# Mutating a nanobody against a YabP/YqfC family sporulation protein

Target, a YabP/YqfC family sporulation protein from Eubacteriales: MKEKLPKIQLPRENNLAIYTPRIILQRNRQAIVEGCERILIYDENMIRLQAKKQEICFYGSGLSLQSFQAKSMIIAGTIDKIEYFG

Starting nanobody (both chains numbered sequentially): QVQLVESGGGLVRPGGSLRLSCAASGSTDSIIQMGWYRQAPGKQRELVARISSYGYIKYADSVKGRFTISRDNAKNAVYLQMNSLKPEDTAVYYCNALSFDGTLYEYWGQGTQVTVSS

Folding the sequences together gives this model.
Amino acid sequence: MKEKLPKIQLPRENNLAIYTPRIILQRNRQAIVEGCERILIYDENMIRLQAKKQEICFYGSGLSLQSFQAKSMIIAGTIDKIEYFG
Amino acid sequence: QVQLVESGGGLVRPGGSLRLSCAASGSTDSIIQMGWYRQAPGKQRELVARISSYGYIKYADSVKGRFTISRDNAKNAVYLQMNSLKPEDTAVYYCNALSFDGTLYEYWGQGTQVTVSS
């Protein structure tokens, strides 16, 4: 069964970068990540992303990354921990 | 749009050493990690080692302490130093690269045979 992704309308502000990086969790099974620029580590137990001044690391099992739109990413799997660096 | 060329395979006796090389060409700026997988006859392809452009390294448990992966950023090349080789290391070794440019792409080399036999 394909999961239905939430659609989120943000304010019309040109300052969406102020709200990034932004993570929307659907329980521990899916994260929608906005504002990330690069993938640093891609592993089924660890996905590490770069956003402007911060790195964000997802730990878990069965992790995979999908490109949903140019400005957002979806991490699927079992997410056990999220760490922010920087 | 990434081509991978492996070299360095061959026949070696148990306890011996080999060094595999893999050079990437084409659109290499988007490569986020490179590594080695292997497949023995009748078995599934398995991870041996991989290294991210960030420096994160992962090894299969069966090769830890014997194999060392490294990369040359200037040459877009990755190397696998294989020491203390055992007959169970006999397999075709494949270079692998993962790239991201808004979409994830996976690339494979054609493989190089490693045979460990007395």

All structures and binding effects here are predicted rather than measured.

## CDR1 and its neighbors

Problem: Binder I32 packs against target I39, while G102 makes no steady contact. How does I32Q+G102F compare with the starting baseline?

Solution: The mutant is expected to bind more weakly. Q32 adds a hydrogen bond to target I39's backbone, and F102 reaches target A70 and K71. However, the pose shifts and binder R50 loses both salt bridges, which may outweigh the gains.

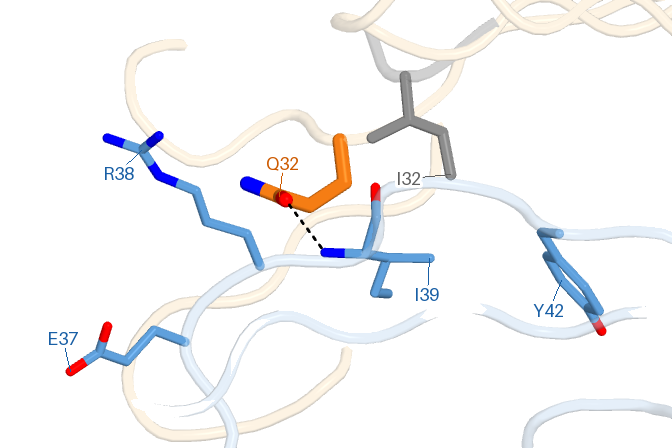
I32Q beside target I39 and Y42, with the old side chain gray, the new orange and target residues blue. Dashes in these pictures mark polar contacts in a single prediction; the text follows the consensus of the predictions, so the two can differ.

Problem: Binder Q33 hydrogen-bonds to target Y42's backbone, and R50 forms salt bridges with target D43 and E44. What does Q33R+R50Y do?

Solution: A stronger binder is expected, and it becomes the baseline. R33 keeps the backbone bond, while Y50 packs against and hydrogen-bonds to target D43. Pairing charges at position 50 therefore seems dispensable.

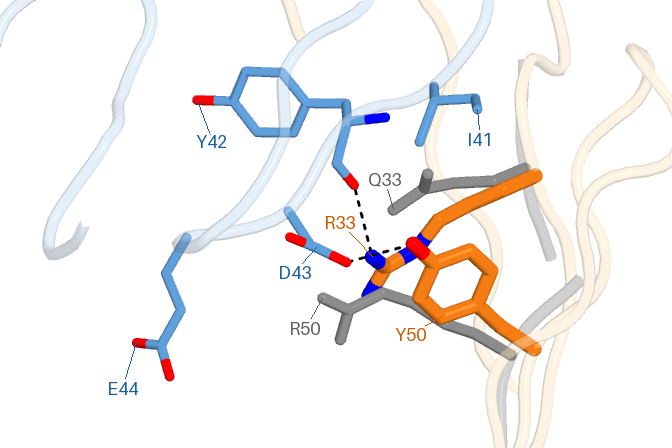
Q33R+R50Y near target Y42, D43 and E44.

## CDR2 and the strand around target Y42

Problem: Binder Y54 contacts target L40, I41, R48 and E55, and Y56 packs against target I41 and M46. How does Y54M+Y56H fare?

Solution: Expect a weaker binder. H56 keeps both partners, but M54 holds only target L40. Thinner coverage of this hydrophobic patch may be responsible.

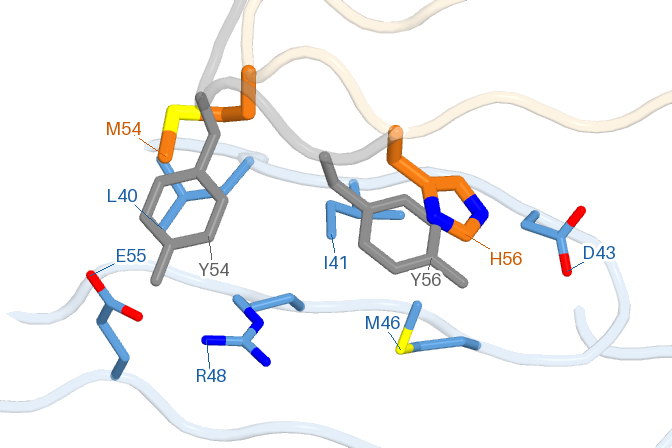
Y54M+Y56H near target L40, I41 and M46.

Problem: Binder R33 and L104 contact target Y42, Y50 engages target D43, and G102 grazes target F68. What follows from R33G+Y50M+G102R+L104S?

Solution: The mutant is expected to be a much weaker binder, with no reliable pose. Losing several contacts around target Y42 and D43 together is a plausible cause.

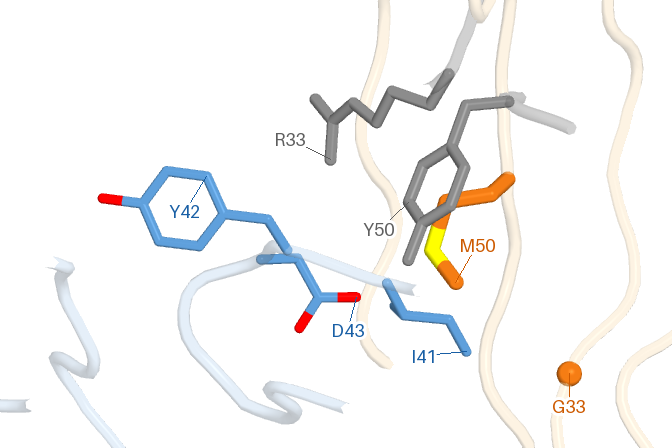
R33G+Y50M near target Y42 and D43.

Problem: Binder S52 hydrogen-bonds to target L40's backbone, while Y54 and Y56 share target I41. What about S52I+Y54E+Y56W?

Solution: Far weaker binding is predicted, and the placement is uncertain. Isoleucine lacks serine's hydroxyl, and glutamate probably suits the hydrophobic patch poorly.

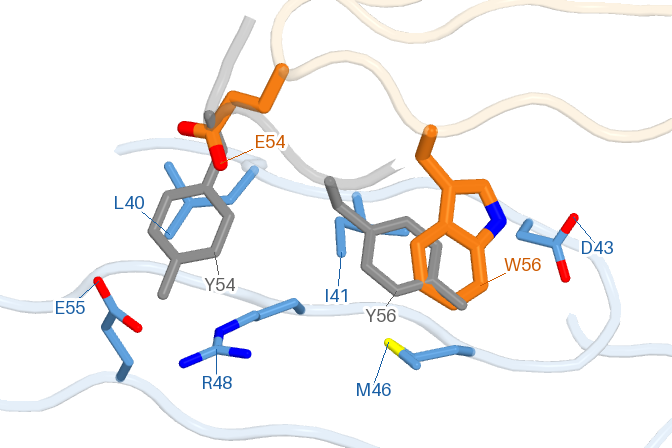
Y54E+Y56W near target L40, I41 and M46.

Problem: Binder S52 bonds to target L40, and K58 pairs with target D43. How does S52I+K58V compare?

Solution: This is expected to be a far weaker binder, without a dependable pose. Both replacements are nonpolar, so a hydrogen bond and a salt bridge are presumably forfeited.

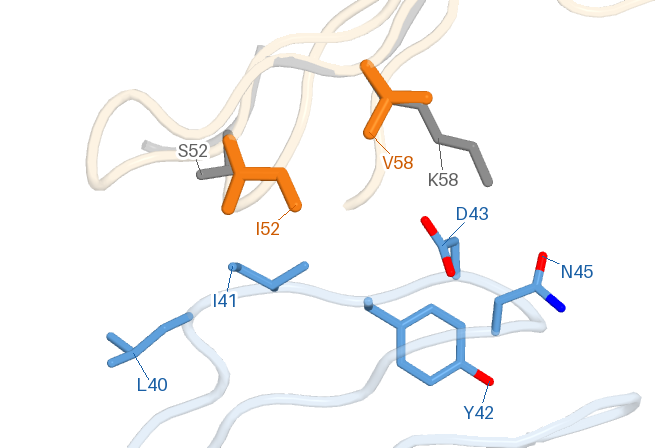
S52I+K58V overlaid on the baseline pose, near target L40 and D43.

Problem: Binder R33 hydrogen-bonds to target Y42's backbone, and Y50 to target D43. What does R33L+Y50V do?

Solution: Predicted binding falls sharply, and no clear pose emerges. Neither new side chain can donate a hydrogen bond, which suggests this stretch needs polar partners.

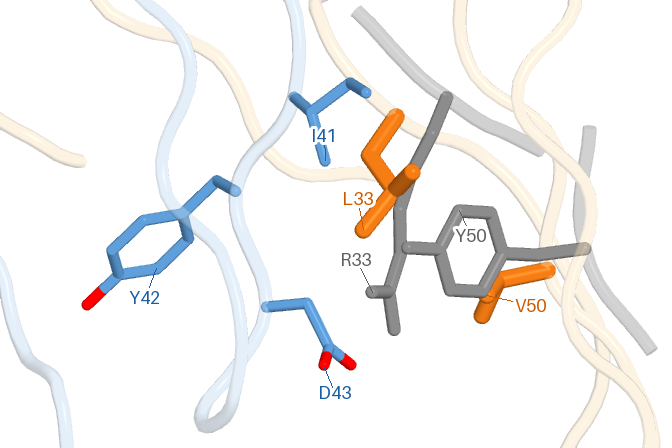
R33L+Y50V near target Y42 and D43.

Problem: Binder R33 and L98 contact target Y42, and S52 bonds to target L40. How does R33H+S52P+L98I fare?

Solution: A much weaker binder is expected, with no trustworthy placement. Histidine has less reach than arginine, and proline may distort CDR2.

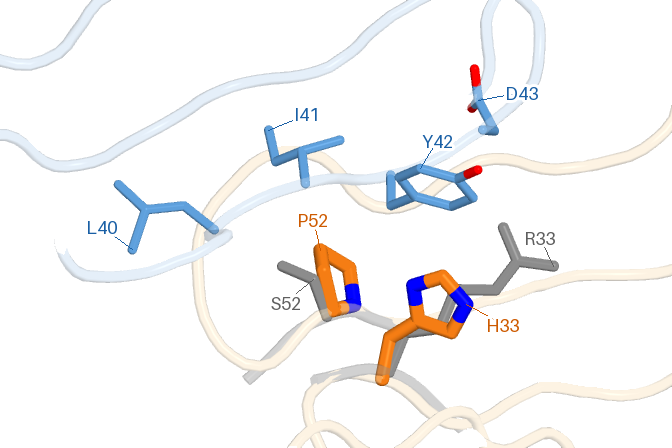
R33H+S52P overlaid on the baseline pose, near target L40 and Y42.

## The hydrophobic patches facing CDR3 and CDR2

Problem: Binder R33 bonds to target Y42, while F100 packs among target I39, L65, F68 and M73. What follows from R33Y+F100M?

Solution: The mutant is expected to bind far more weakly, and its position is unresolved. Methionine may fill the patch less well than a flat ring, though R33Y could equally be responsible.

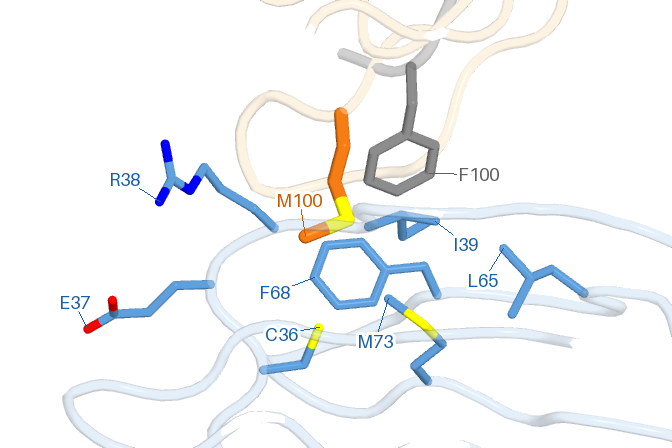
F100M near target I39, L65, F68 and M73.

Problem: Binder Y54 packs on target L40 and I41 and hydrogen-bonds to target R48 and E55. K58 pairs with target D43, and T103 has no steady partner. What does Y54V+K58R+T103G do?

Solution: It is expected to be a stronger binder and becomes the baseline. V54 keeps target L40 and I41, and G103 brushes target F68. R58 keeps the salt bridge, packs on target D43 and hydrogen-bonds to target N45. Binder Y56 also gains a bond to target D43. This richer network may outweigh Y54's lost bonds.

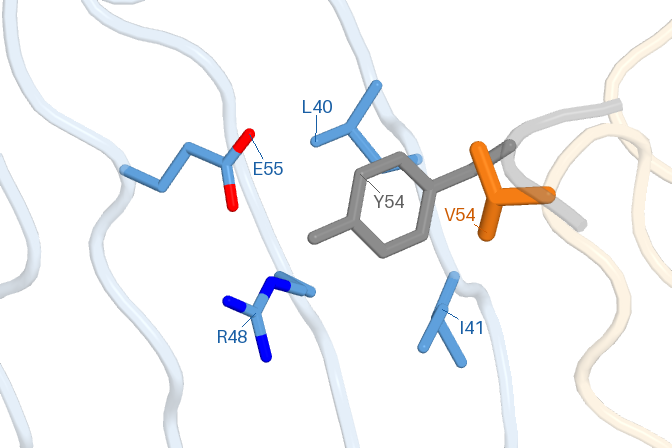
Y54V near target L40, I41, R48 and E55.

Problem: Binder F100 packs among target I39, L65, F68 and M73, and L104 against target Y42 and L65. How does F100A+L104F compare?

Solution: Weaker binding is expected. The pose shifts, and A100 only grazes target I39. F104 adds target I39 to leucine's partners, but apparently cannot replace the ring at position 100.

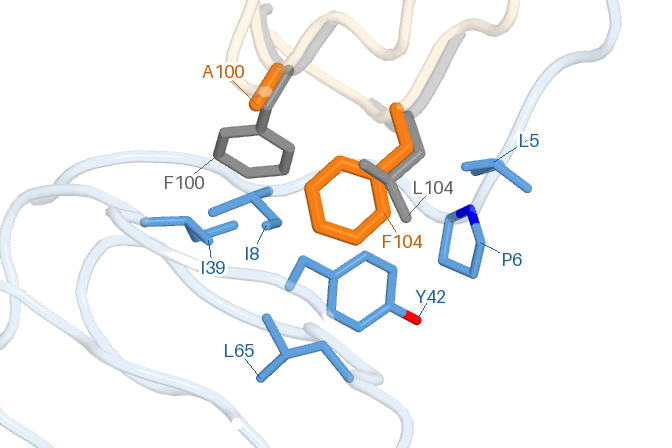
F100A+L104F near target I39, Y42 and L65, with the baseline overlaid on the new pose.

## The rim of the interface

Problem: Binder I57 makes no steady contact, and G103 skims target F68. What about I57T+G103T?

Solution: Predicted binding is about the same, so the baseline stays. Neither threonine engages the target steadily, suggesting that glycine at 103 contributes little.

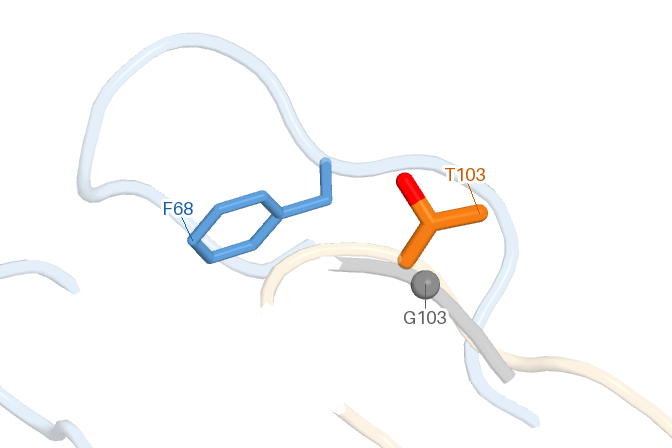
G103T near target F68.

Problem: Binder S53 brushes target L40, while S99, D101 and E106 have no steady partners. How does S53T+S99E+D101L+E106D fare?

Solution: The mutant is expected to be a stronger binder and is the new baseline. None of the new residues contacts the target steadily, so contacts do not explain the gain.

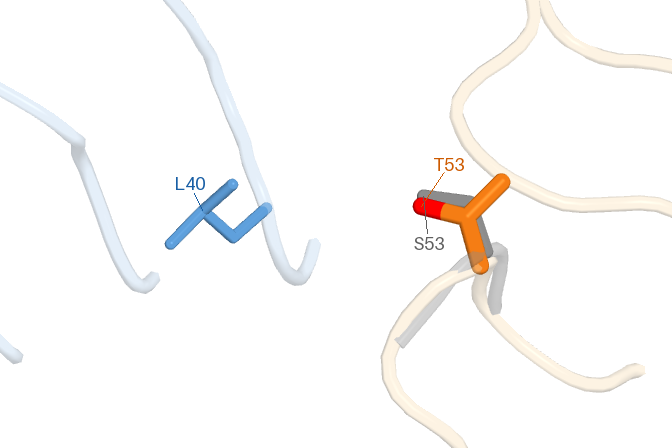
S53T near target L40.

## The faces around target Y42 and D43

Problem: Binder T53 has no steady contact, and L98 packs against target Y42. What does T53I+L98P do?

Solution: Expect a far weaker binder, lacking a reliable pose. Proline may remove leucine's packing and disturb the base of CDR3.

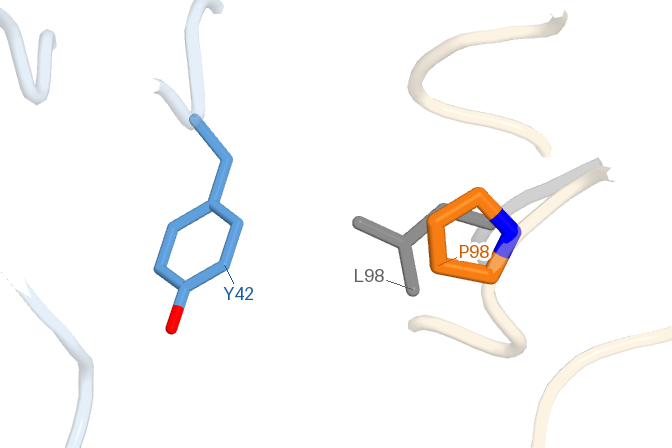
L98P overlaid on the baseline pose, near target Y42.

Problem: Binder Y56 packs on target I41, D43 and M46 and hydrogen-bonds to D43. G102 grazes target F68, and L104 contacts target Y42 and L65. What follows from Y56F+G102L+L104F?

Solution: Much weaker binding is predicted, with uncertain placement. F56 lacks tyrosine's hydroxyl, and the extra bulk may crowd CDR3.

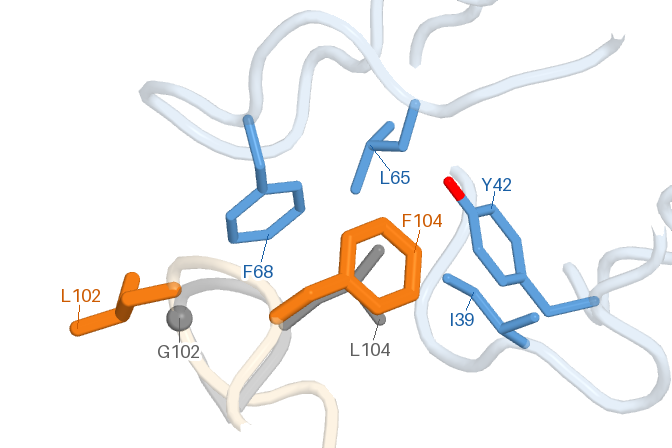
G102L+L104F overlaid on the baseline pose, near target Y42, L65 and F68.

Problem: Binder Y56 contacts target I41, D43 and M46, F100 covers the patch around target M73, and G102 skims target F68. How does Y56I+F100L+G102V compare?

Solution: It is expected to be a much weaker binder, and no convincing pose appears. Removing two aromatic rings probably leaves both hydrophobic patches underfilled.

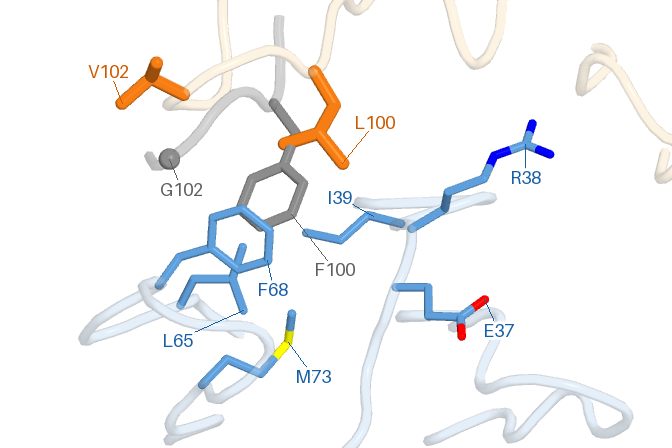
F100L+G102V near target I39, L65, F68 and M73.

Problem: Binder D29 has no steady partner, Y50 bonds to target D43, R58 engages target D43, E44 and N45, and L104 packs on target Y42 and L65. What about D29E+Y50R+R58K+L104D?

Solution: A far weaker binder is expected, although R50 and K58 both form salt bridges with target D43 and E44. E29 has no steady contact, and binder Y56 loses its bond to target D43. D104 hydrogen-bonds to target Y42 but loses target L65, and its charge may be costly beside that hydrophobic surface.

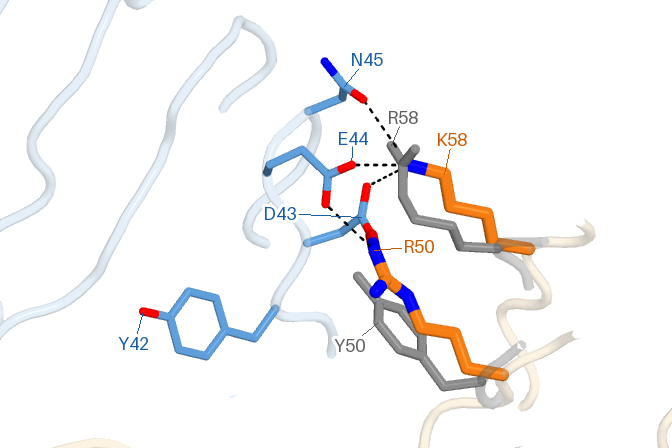
Y50R+R58K near target D43, E44 and N45.

Problem: Binder R33 bonds to target Y42's backbone, S52 grazes target L40 and I41, and T53 has no steady contact. What does R33K+S52R+T53L do?

Solution: The mutant is expected to bind far more weakly, without a credible pose. Every mutant replacing S52 shares this outcome, hinting at limited room, though none changes it alone.

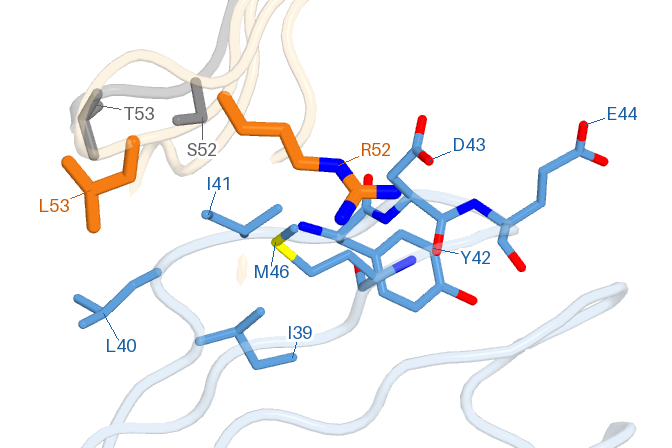
S52R+T53L overlaid on the baseline pose, near target L40, I41 and Y42.

## What the target wants

The best design carries Q33R+R50Y+S53T+Y54V+K58R+S99E+D101L+T103G+E106D. It is expected to be a far stronger binder than the start, with a moderately confident interface.

Its sequence: QVQLVESGGGLVRPGGSLRLSCAASGSTDSIIRMGWYRQAPGKQRELVAYISTVGYIRYADSVKGRFTISRDNAKNAVYLQMNSLKPEDTAVYYCNALEFLGGLYDYWGQGTQVTVSS

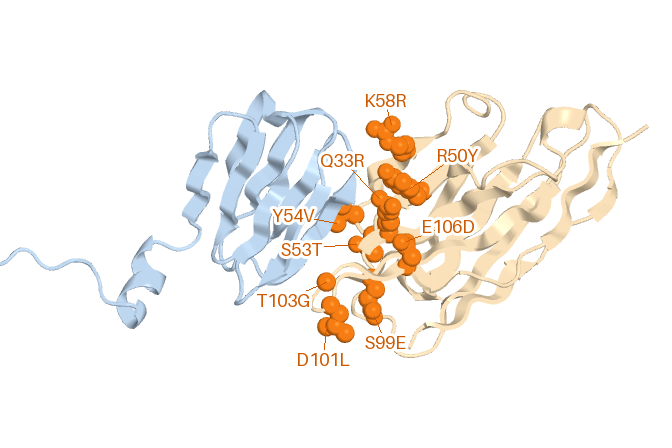
The final complex, with the target pale blue, the binder pale orange and changed side chains as orange spheres.

Mutations always came in groups, so individual preferences are inferred. The predictions favor hydrogen-bond donors along target Y42 to N45: binder R33 for Y42's backbone, Y50 and Y56 for D43, and R58 for D43, E44 and N45.

They also favor hydrophobic cover on either side. Binder V54 and Y56 serve the patch of target L40, I41 and M46. The ring of binder F100 covers target I39, L65, F68 and M73, with I32 also on target I39, and L98 and L104 on target Y42.

The predictions disfavor enlarging binder S52 or G102, removing the rings at 56 or 100, placing nonpolar residues at 33 and 50, and putting proline at 98 or polar residues at 104. Extra salt bridges do not appear to make up for lost packing.